# Reshaping a nanobody's interface with glutathione S-transferase

The starting design was a nanobody modelled against a glutathione S-transferase from Bacteroidota. Every structure and binding outcome here was computed, not measured.

Target sequence: MNLIYHIVSAADWARQESQPSYEATSLQTEGFIHLSTKEQVAGTLSRYYQHVPDLLLLHVDTDKLTSDLRYELATNQEPFPHLYGPLNKEAVVQIDTLTGQSSL

Starting nanobody: EVQLVESGGGLVQPGGSLRLSCAASGFTISDFHMSWVRQAPGKGLEWIGRIDFNGDLNYNPSLQSLVTISRDNSKNTLYLQMNSLRAEDTATYYCARHAELPDVLLYWGQGTTVTVSS

The predicted pose of the binder on its target:
């Protein structure tokens, strides 16, 4: 099982509860959903989500994805997973509640 | 310090063509991913396409046959060529620069308006 991860607000996830697939806003604005490898999650949280409450971490099984998954270079030349289409919910195998960088 | 200025919008007849420009300042355009995004009146944002820092192109599949993205690094300018324009292509067109890590869209221009009408 090859896992990648997605950070989403609990509110946005709940808003899409009845849908068979999840669509992040970036799908409309950038053409893909941003995901992270296990090693990339902490950096993404610290750069963009510091002190942001009510976040979920989706564990995504890449073998179950139905949309096109590409690993594309960020400007620093580090590859990041980009999902070019909706995230089918069968691929979400675990959901963690996050409390941000200082989860005590 | 980062500035993006779109130009070249205006009125065009159905079936016509138009080239939009995006002049960048405060950064070197070839060091970043750059995107075109549009917003039709009363609608949400719609991604058109992206040119990566290394020159690779990615397009919205629904628009791929209508648009071409290019850049001129010597002029620090991004271009959007649009052909076979339709009334539904009426929108404000934005260029945008991606962040470095991860590469989310972060800096936006003011937009240029294209109206397709007879």
């Amino acid at each position: 099982m090859n896992l990648i991860y997605h950070i989403v607000s609990a509110a946005d996830w709940a808003r899409q509860e009845s849908q068979p697939s999840y669509e992040a806003t970036s799908l409309q604005t950038e053409g893909f959903i941003h995901l992270s490898t296990k090693e990339q999650v902490a950096g993404t949280l610290s750069r963009y989500y510091q002190h942001v409450p009510d976040l979920l971490l989706l564990h995504v099984d890449t073998d179950k994805l139905t949309s096109d998954l590409r690993y594309e270079l960020a400007t620093n030349q580090e590859p990041f997973p980009h999902l070019y289409g909706p995230l089918n919910k069968e691929a979400v195998v675990q959901i963690d509640t996050l409390t941000g960088q200082s989860s005590l | 310090e980062v500035q993006l200025v779109e130009s070249g919008g205006g009125l065009v007849q159905p079936g016509g063509s138009l080239r939009l420009s995006c002049a960048a300042s405060g950064f070197t355009i070839s060091d970043f991913h750059m995107s075109w995004v549009r917003q039709a009146p009363g609608k949400g944002l719609e991604w058109i396409g992206r040119i990566d820092f290394n020159g690779d192109l990615n397009y919205n599949p629904s628009l791929q046959s209508l648009v071409t993205i290019s850049r001129d690094n010597s002029k620090n300018t991004l271009y959007l060529q649009m052909n076979s324009l339709r009334a539904e292509d009426t929108a404000t067109y934005y260029c945008a620069r991606h962040a470095e890590l991860p590469d989310v869209l972060l800096y936006w221009g003011q937009g240029t308006t294209v109206t397709v009408s007879s």

The nanobody's third binding loop, CDR3, laid residues 101 to 105 across target E30, H34, R47, Y48, A74, N76, F80 and H82. CDR1 and CDR2 mainly met the target stretch from R70 to Q77. Framework residues L45 and W47 rested against a short helical segment around target T29.

## CDR1, CDR2 and the target stretch around T75

The first trial was D31Y/R50Y, and with it the modelled complex seemed far more loosely bound. Binder D31 had only grazed target T75, but R50 had formed a salt bridge with target E72 and a hydrogen bond to target Y84. Losing that charge pairing was the likelier cause, although neither swap was tested alone and the variant could not be placed reliably. The starting design remained the running best.

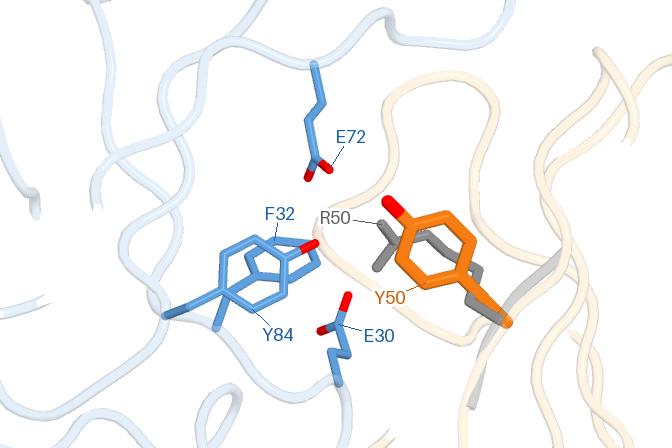
R50Y overlaid on the earlier pose, with the old side chain gray, the new one orange and target E30, F32, E72 and Y84 blue. The close-ups each come from a single predicted structure, whose polar contacts are dashed; some don't hold up in repeat predictions, and the text doesn't count them.

For F32R/F53L, the computation gave weaker binding to the target. Binder F32 had sat at the fringe of target T75, while F53 had rested against target L73, T75 and Q77. Leucine may have covered that surface less well than a flat ring, but with no dependable pose, the added charge could not be ruled out.

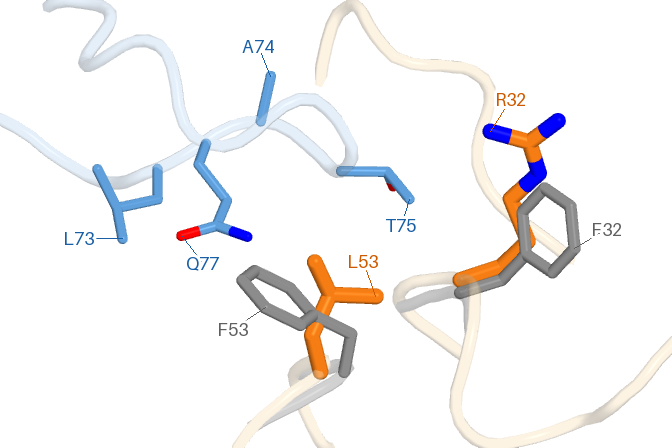
F53L and F32R overlaid near target L73, A74, T75 and Q77.

Next came H33F/V104T, and the predicted verdict was a loss. Binder H33 had hydrogen-bonded to the backbone of target L73, which a phenylalanine side chain cannot do. Threonine put a hydroxyl where V104 had offered a nonpolar surface to target H34 and Y48. Either change could have hurt, and the variant's placement was uncertain.

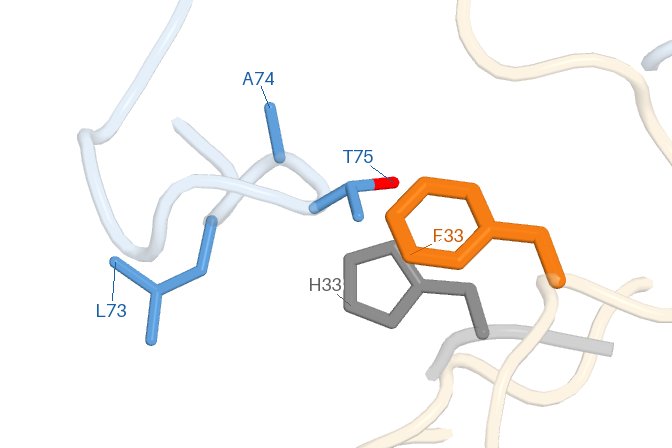
H33F beside target L73, A74 and T75.

With E100Q, the predicted complex seemed more loosely bound. This CDR3 glutamate had only brushed target A74, T75 and N76, and glutamine kept its shape while removing its charge. No trustworthy pose emerged, and those light contacts did not explain the loss.

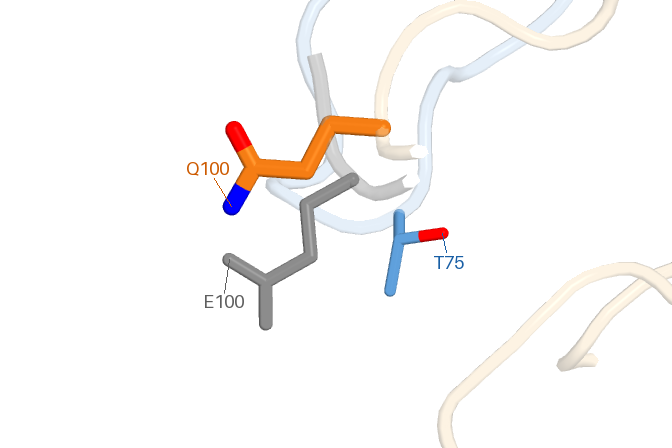
E100Q overlaid next to target T75.

R50Q/N58S was computed to bind the target more weakly. Glutamine could not reproduce R50's salt bridge with target E72, and serine may have been too short to keep N58's hydrogen bond to target R70. Both explanations were inferred from the old contacts, since the new arrangement was unresolved.

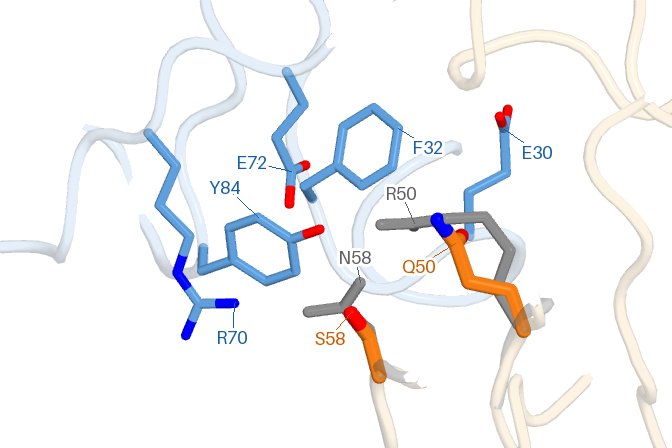
R50Q and N58S overlaid near target R70, E72 and Y84.

F53M was assessed alone, and the predicted verdict was a loss. A flexible methionine replaced the ring that had lain against target L73, T75 and Q77, and the nanobody had no clear position afterwards. This suggested that the patch favored phenylalanine's flat shape as well as its hydrophobicity.

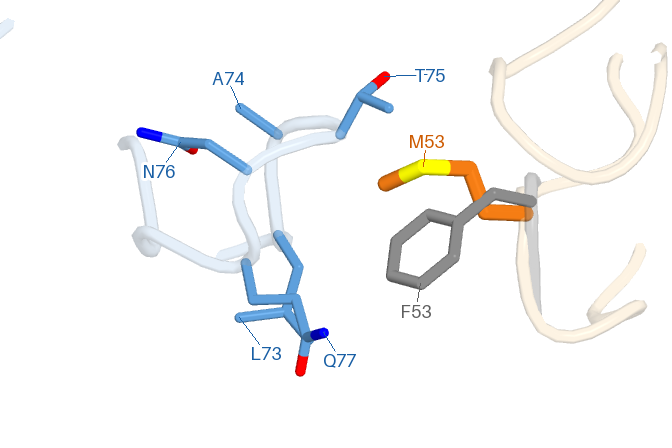
F53M overlaid along target residues L73 to Q77.

## CDR3 at target Y48, and its flanking contacts

With P102S, the modelled complex seemed far more loosely bound. Binder P102 had nestled against target Y48 and F80, with its backbone hydrogen-bonded to Y48. Proline both restricts a loop and presents a small nonpolar ring to aromatic neighbors. Serine does neither, which may be why no convincing pose remained.

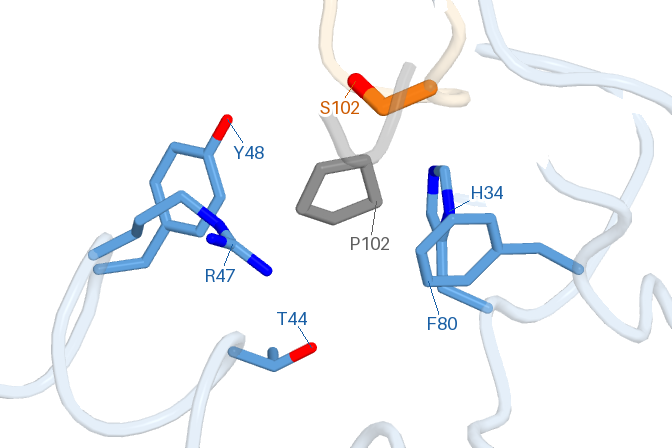
P102S overlaid among target T44, R47, Y48 and F80.

For D103L/V104Y, the computation gave tighter binding to the target. Leucine kept D103's contact with target A74 but gave up its hydrogen bond to target H82. Tyrosine retained valine's packing against target H34 and Y48, reached target T44 and hydrogen-bonded to target Y49. Binder P102 also gained contact with T44. The new contacts pointed toward tyrosine's longer reach, though this trial could not separate the swaps. Both entered the running best.

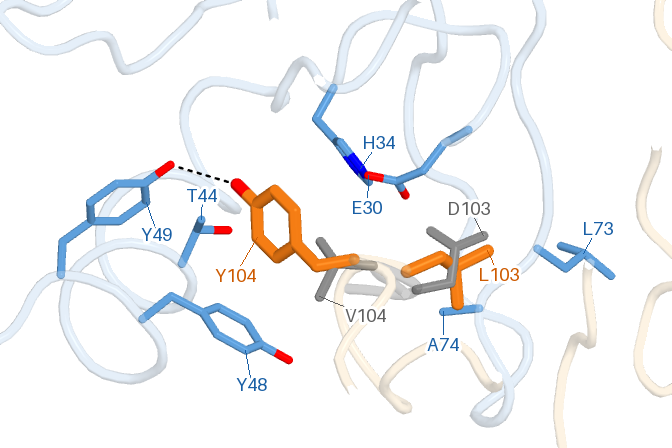
V104Y and D103L with target H34, T44, Y48, Y49 and A74.

The next trial was R50G/L105K, and its predicted verdict was a large loss. Glycine removed the side chain that had engaged target E72 and Y84. Binder L105 had leaned on target E30 and hydrogen-bonded to it through the backbone. Lysine could in principle pair with that glutamate, but no reliable structure supported the idea.

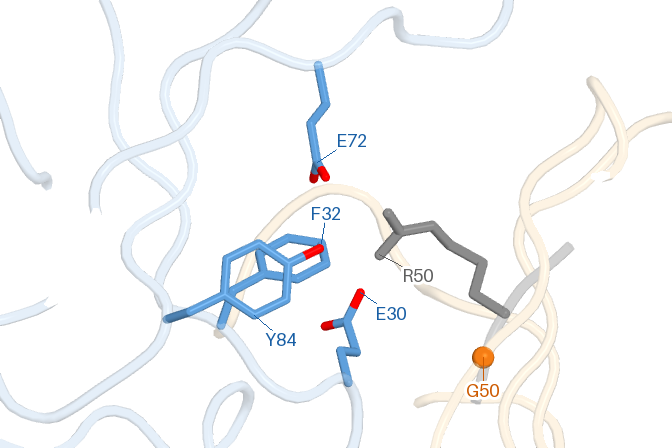
R50G facing target E30, F32, E72 and Y84.

With the reversal Y104V, the predicted complex seemed more loosely bound. Valine touched only target Y48, giving up tyrosine's contacts with H34, T44 and Y49, and binder P102 lost target T44 too. Because L103 stayed in place, this trial isolated the benefit of Y104, which was kept.

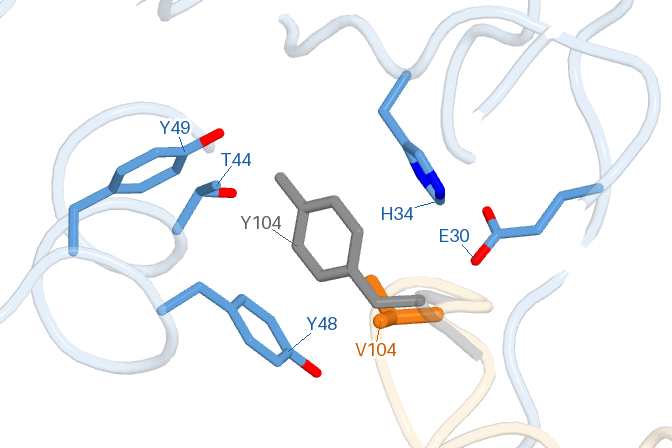
Y104V among target H34, T44, Y48 and Y49.

F53Y/A99V was computed to bind far more weakly. In the running best, binder F53 lay against target T75 and binder A99 against target Y48. Both swaps added bulk, a hydroxyl on one side chain and a branch on the other. Crowding was plausible at either site, but the pose was too uncertain to show it.

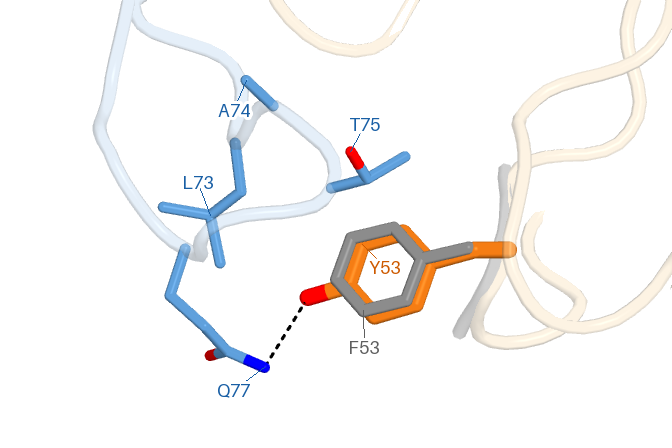
F53Y near target L73, A74, T75 and Q77.

For P102Y/L103D, the predicted verdict was a large loss. A big tyrosine replaced the compact proline that had fitted against target T44, Y48 and F80, while aspartate returned where leucine had touched target A74. The variant found no settled placement. The earlier serine result made losing proline the main suspect.

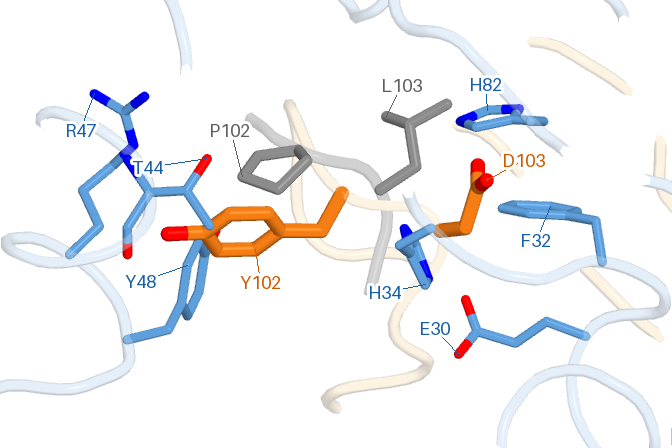
P102Y and L103D overlaid near target H34, T44, Y48 and H82.

## The CDR3 tip and target R47, F80 and H82

With F32Y/L101Y, the modelled complex seemed more tightly bound. Binder Y101 kept leucine's backbone hydrogen bonds to target R47 and Y48 and its packing against R47 and F80. It added a further hydrogen bond to R47 and contact with target N76, while binder L103 picked up target H82. Binder Y32 only skimmed target T75, as phenylalanine had. A ring with a polar tip plausibly suited the mixed surface around position 101, but neither swap was isolated. Both were carried forward.

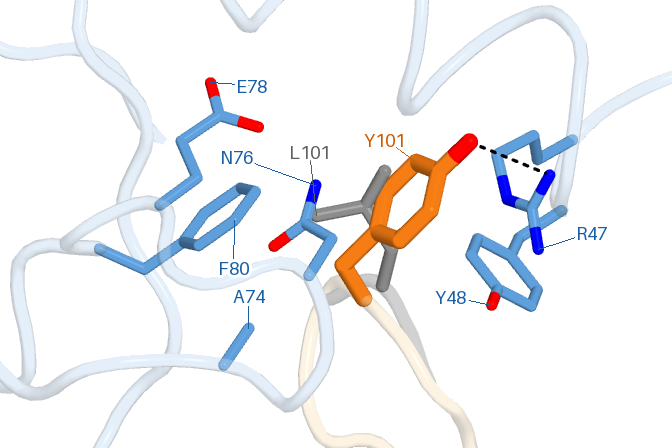
L101Y beside target R47, Y48, N76 and F80.

For L103D alone, the computation gave tighter binding to the target. Aspartate traded leucine's packing against target A74 and H82 for a hydrogen bond to H82. Elsewhere, binder H98 met target E30, binder W108 met target T29, and the backbone of binder P102 regained its hydrogen bond to target Y48. A short polar partner apparently suited the histidine better, implying that leucine had been a passenger in the earlier gain. D103 rejoined the running best.

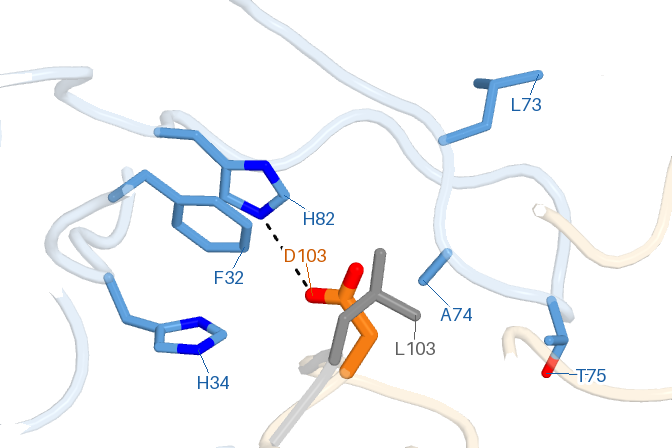
L103D among target H34, A74, T75 and H82.

N58D/P102N was assessed next, and the predicted verdict was a large loss. By then, binder N58 made only glancing contact with target R70 and E72, whereas P102 sat against target T44, Y48 and F80. A polar asparagine in the proline's seat was the more likely problem, though there was no credible pose to confirm it.

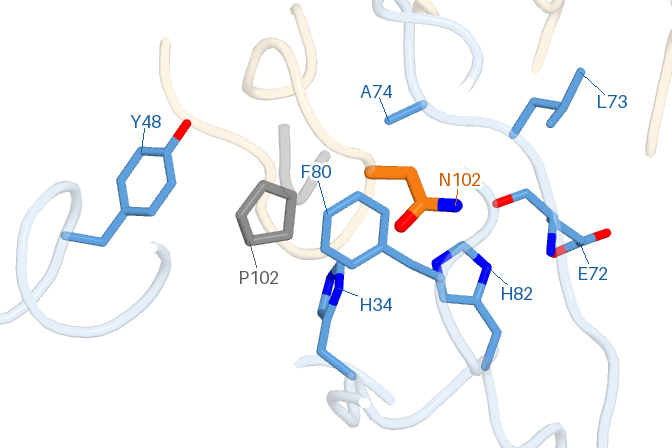
P102N overlaid near target H34, Y48, F80 and H82.

With P102S, now tried on the updated running best, the predicted complex again seemed far more loosely bound. The swap removed the ring that had met target T44, Y48 and F80, leaving the binding mode undefined. The tyrosines now at binder positions 101 and 104 evidently could not compensate.

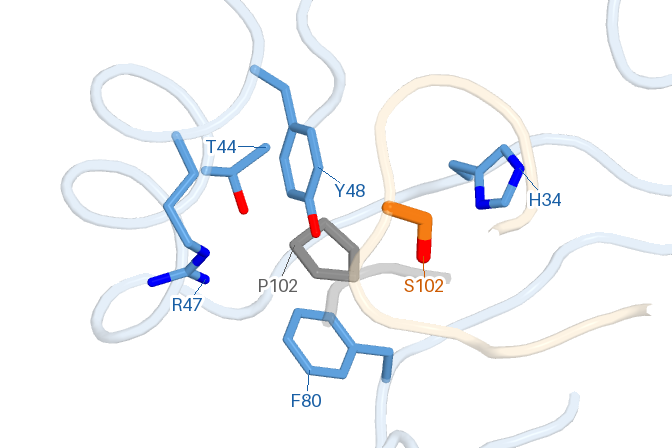
P102S facing target H34, T44, R47, Y48 and F80.

A99I/P102I was computed to bind far more weakly. Both original residues had pressed against target Y48, and each gave way to a larger, branched side chain. The variant could not be positioned with confidence. Isoleucine may have crowded the site or failed to hold the loop as proline had, despite being nonpolar.

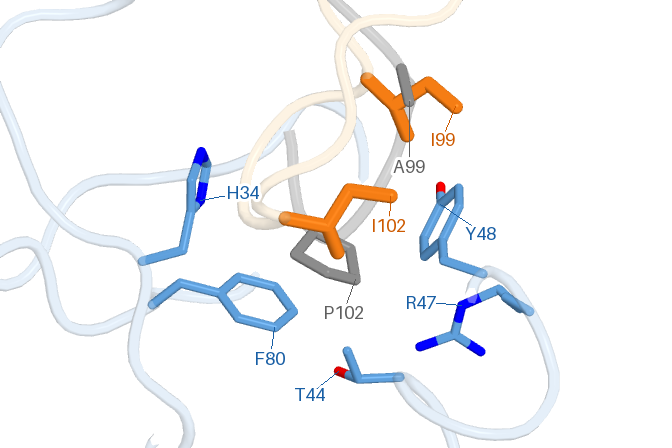
P102I and A99I overlaid around target T44, R47, Y48 and F80.

For D103E, the predicted verdict was a large loss. Glutamate kept the charge but lost aspartate's hydrogen bond to target H82. It instead touched target A74, hydrogen-bonded to the side chain and backbone of target T75, and made a backbone hydrogen bond to target H34. Meanwhile, binder E100 lost its backbone-to-backbone bond with T75. One extra carbon seemed to redirect the acid, creating new contacts at the expense of more useful ones.

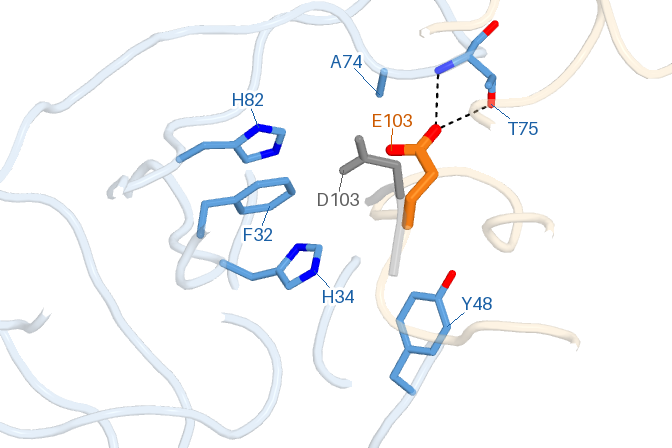
D103E among target H34, A74, T75 and H82.

## The whole interface

The best design overall carried F32Y/L101Y/V104Y, with position 103 back at its original aspartate. It was predicted to bind far better than the start, and its interface was modelled with confidence.

Final nanobody: EVQLVESGGGLVQPGGSLRLSCAASGFTISDYHMSWVRQAPGKGLEWIGRIDFNGDLNYNPSLQSLVTISRDNSKNTLYLQMNSLRAEDTATYYCARHAEYPDYLLYWGQGTTVTVSS

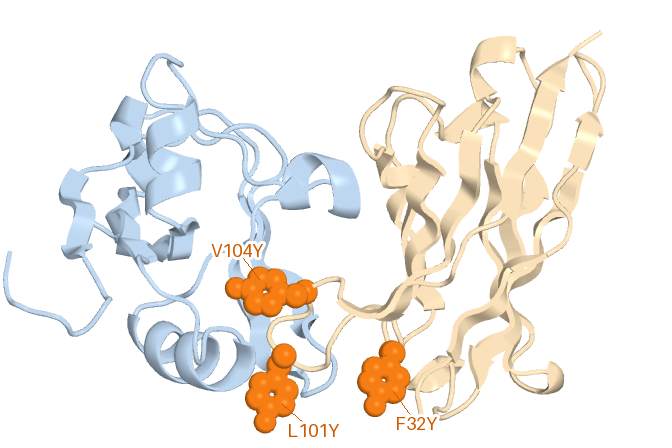
The final complex, with the target pale blue, the binder pale orange and the side chains from F32Y/L101Y/V104Y as orange spheres.

The predictions favored a CDR3 fitted closely around target Y48. At binder position 104, that meant a tyrosine long enough to reach target T44 and hydrogen-bond to Y49. Position 102 called for proline against target Y48 and F80, and position 103 for a short aspartate directed at target H82. Tyrosine at 101 fitted beside target R47, although its gain was shared with F32Y.

Around that core, the predictions favored keeping binder R50 paired with target E72, phenylalanine at 53 against target T75, and glutamate at 100. Binder H33, L105 and the framework contacts near target T29 also persisted, though their separate contributions went untested.

The swaps to avoid were those that replaced P102, lengthened D103, neutralized E100 or altered F53. Removing R50's charge and enlarging A99 also fared poorly, but were only tried in pairs. Even conservative swaps could be costly in these models, so side-chain length and shape deserved as much attention as charge or hydrophobicity.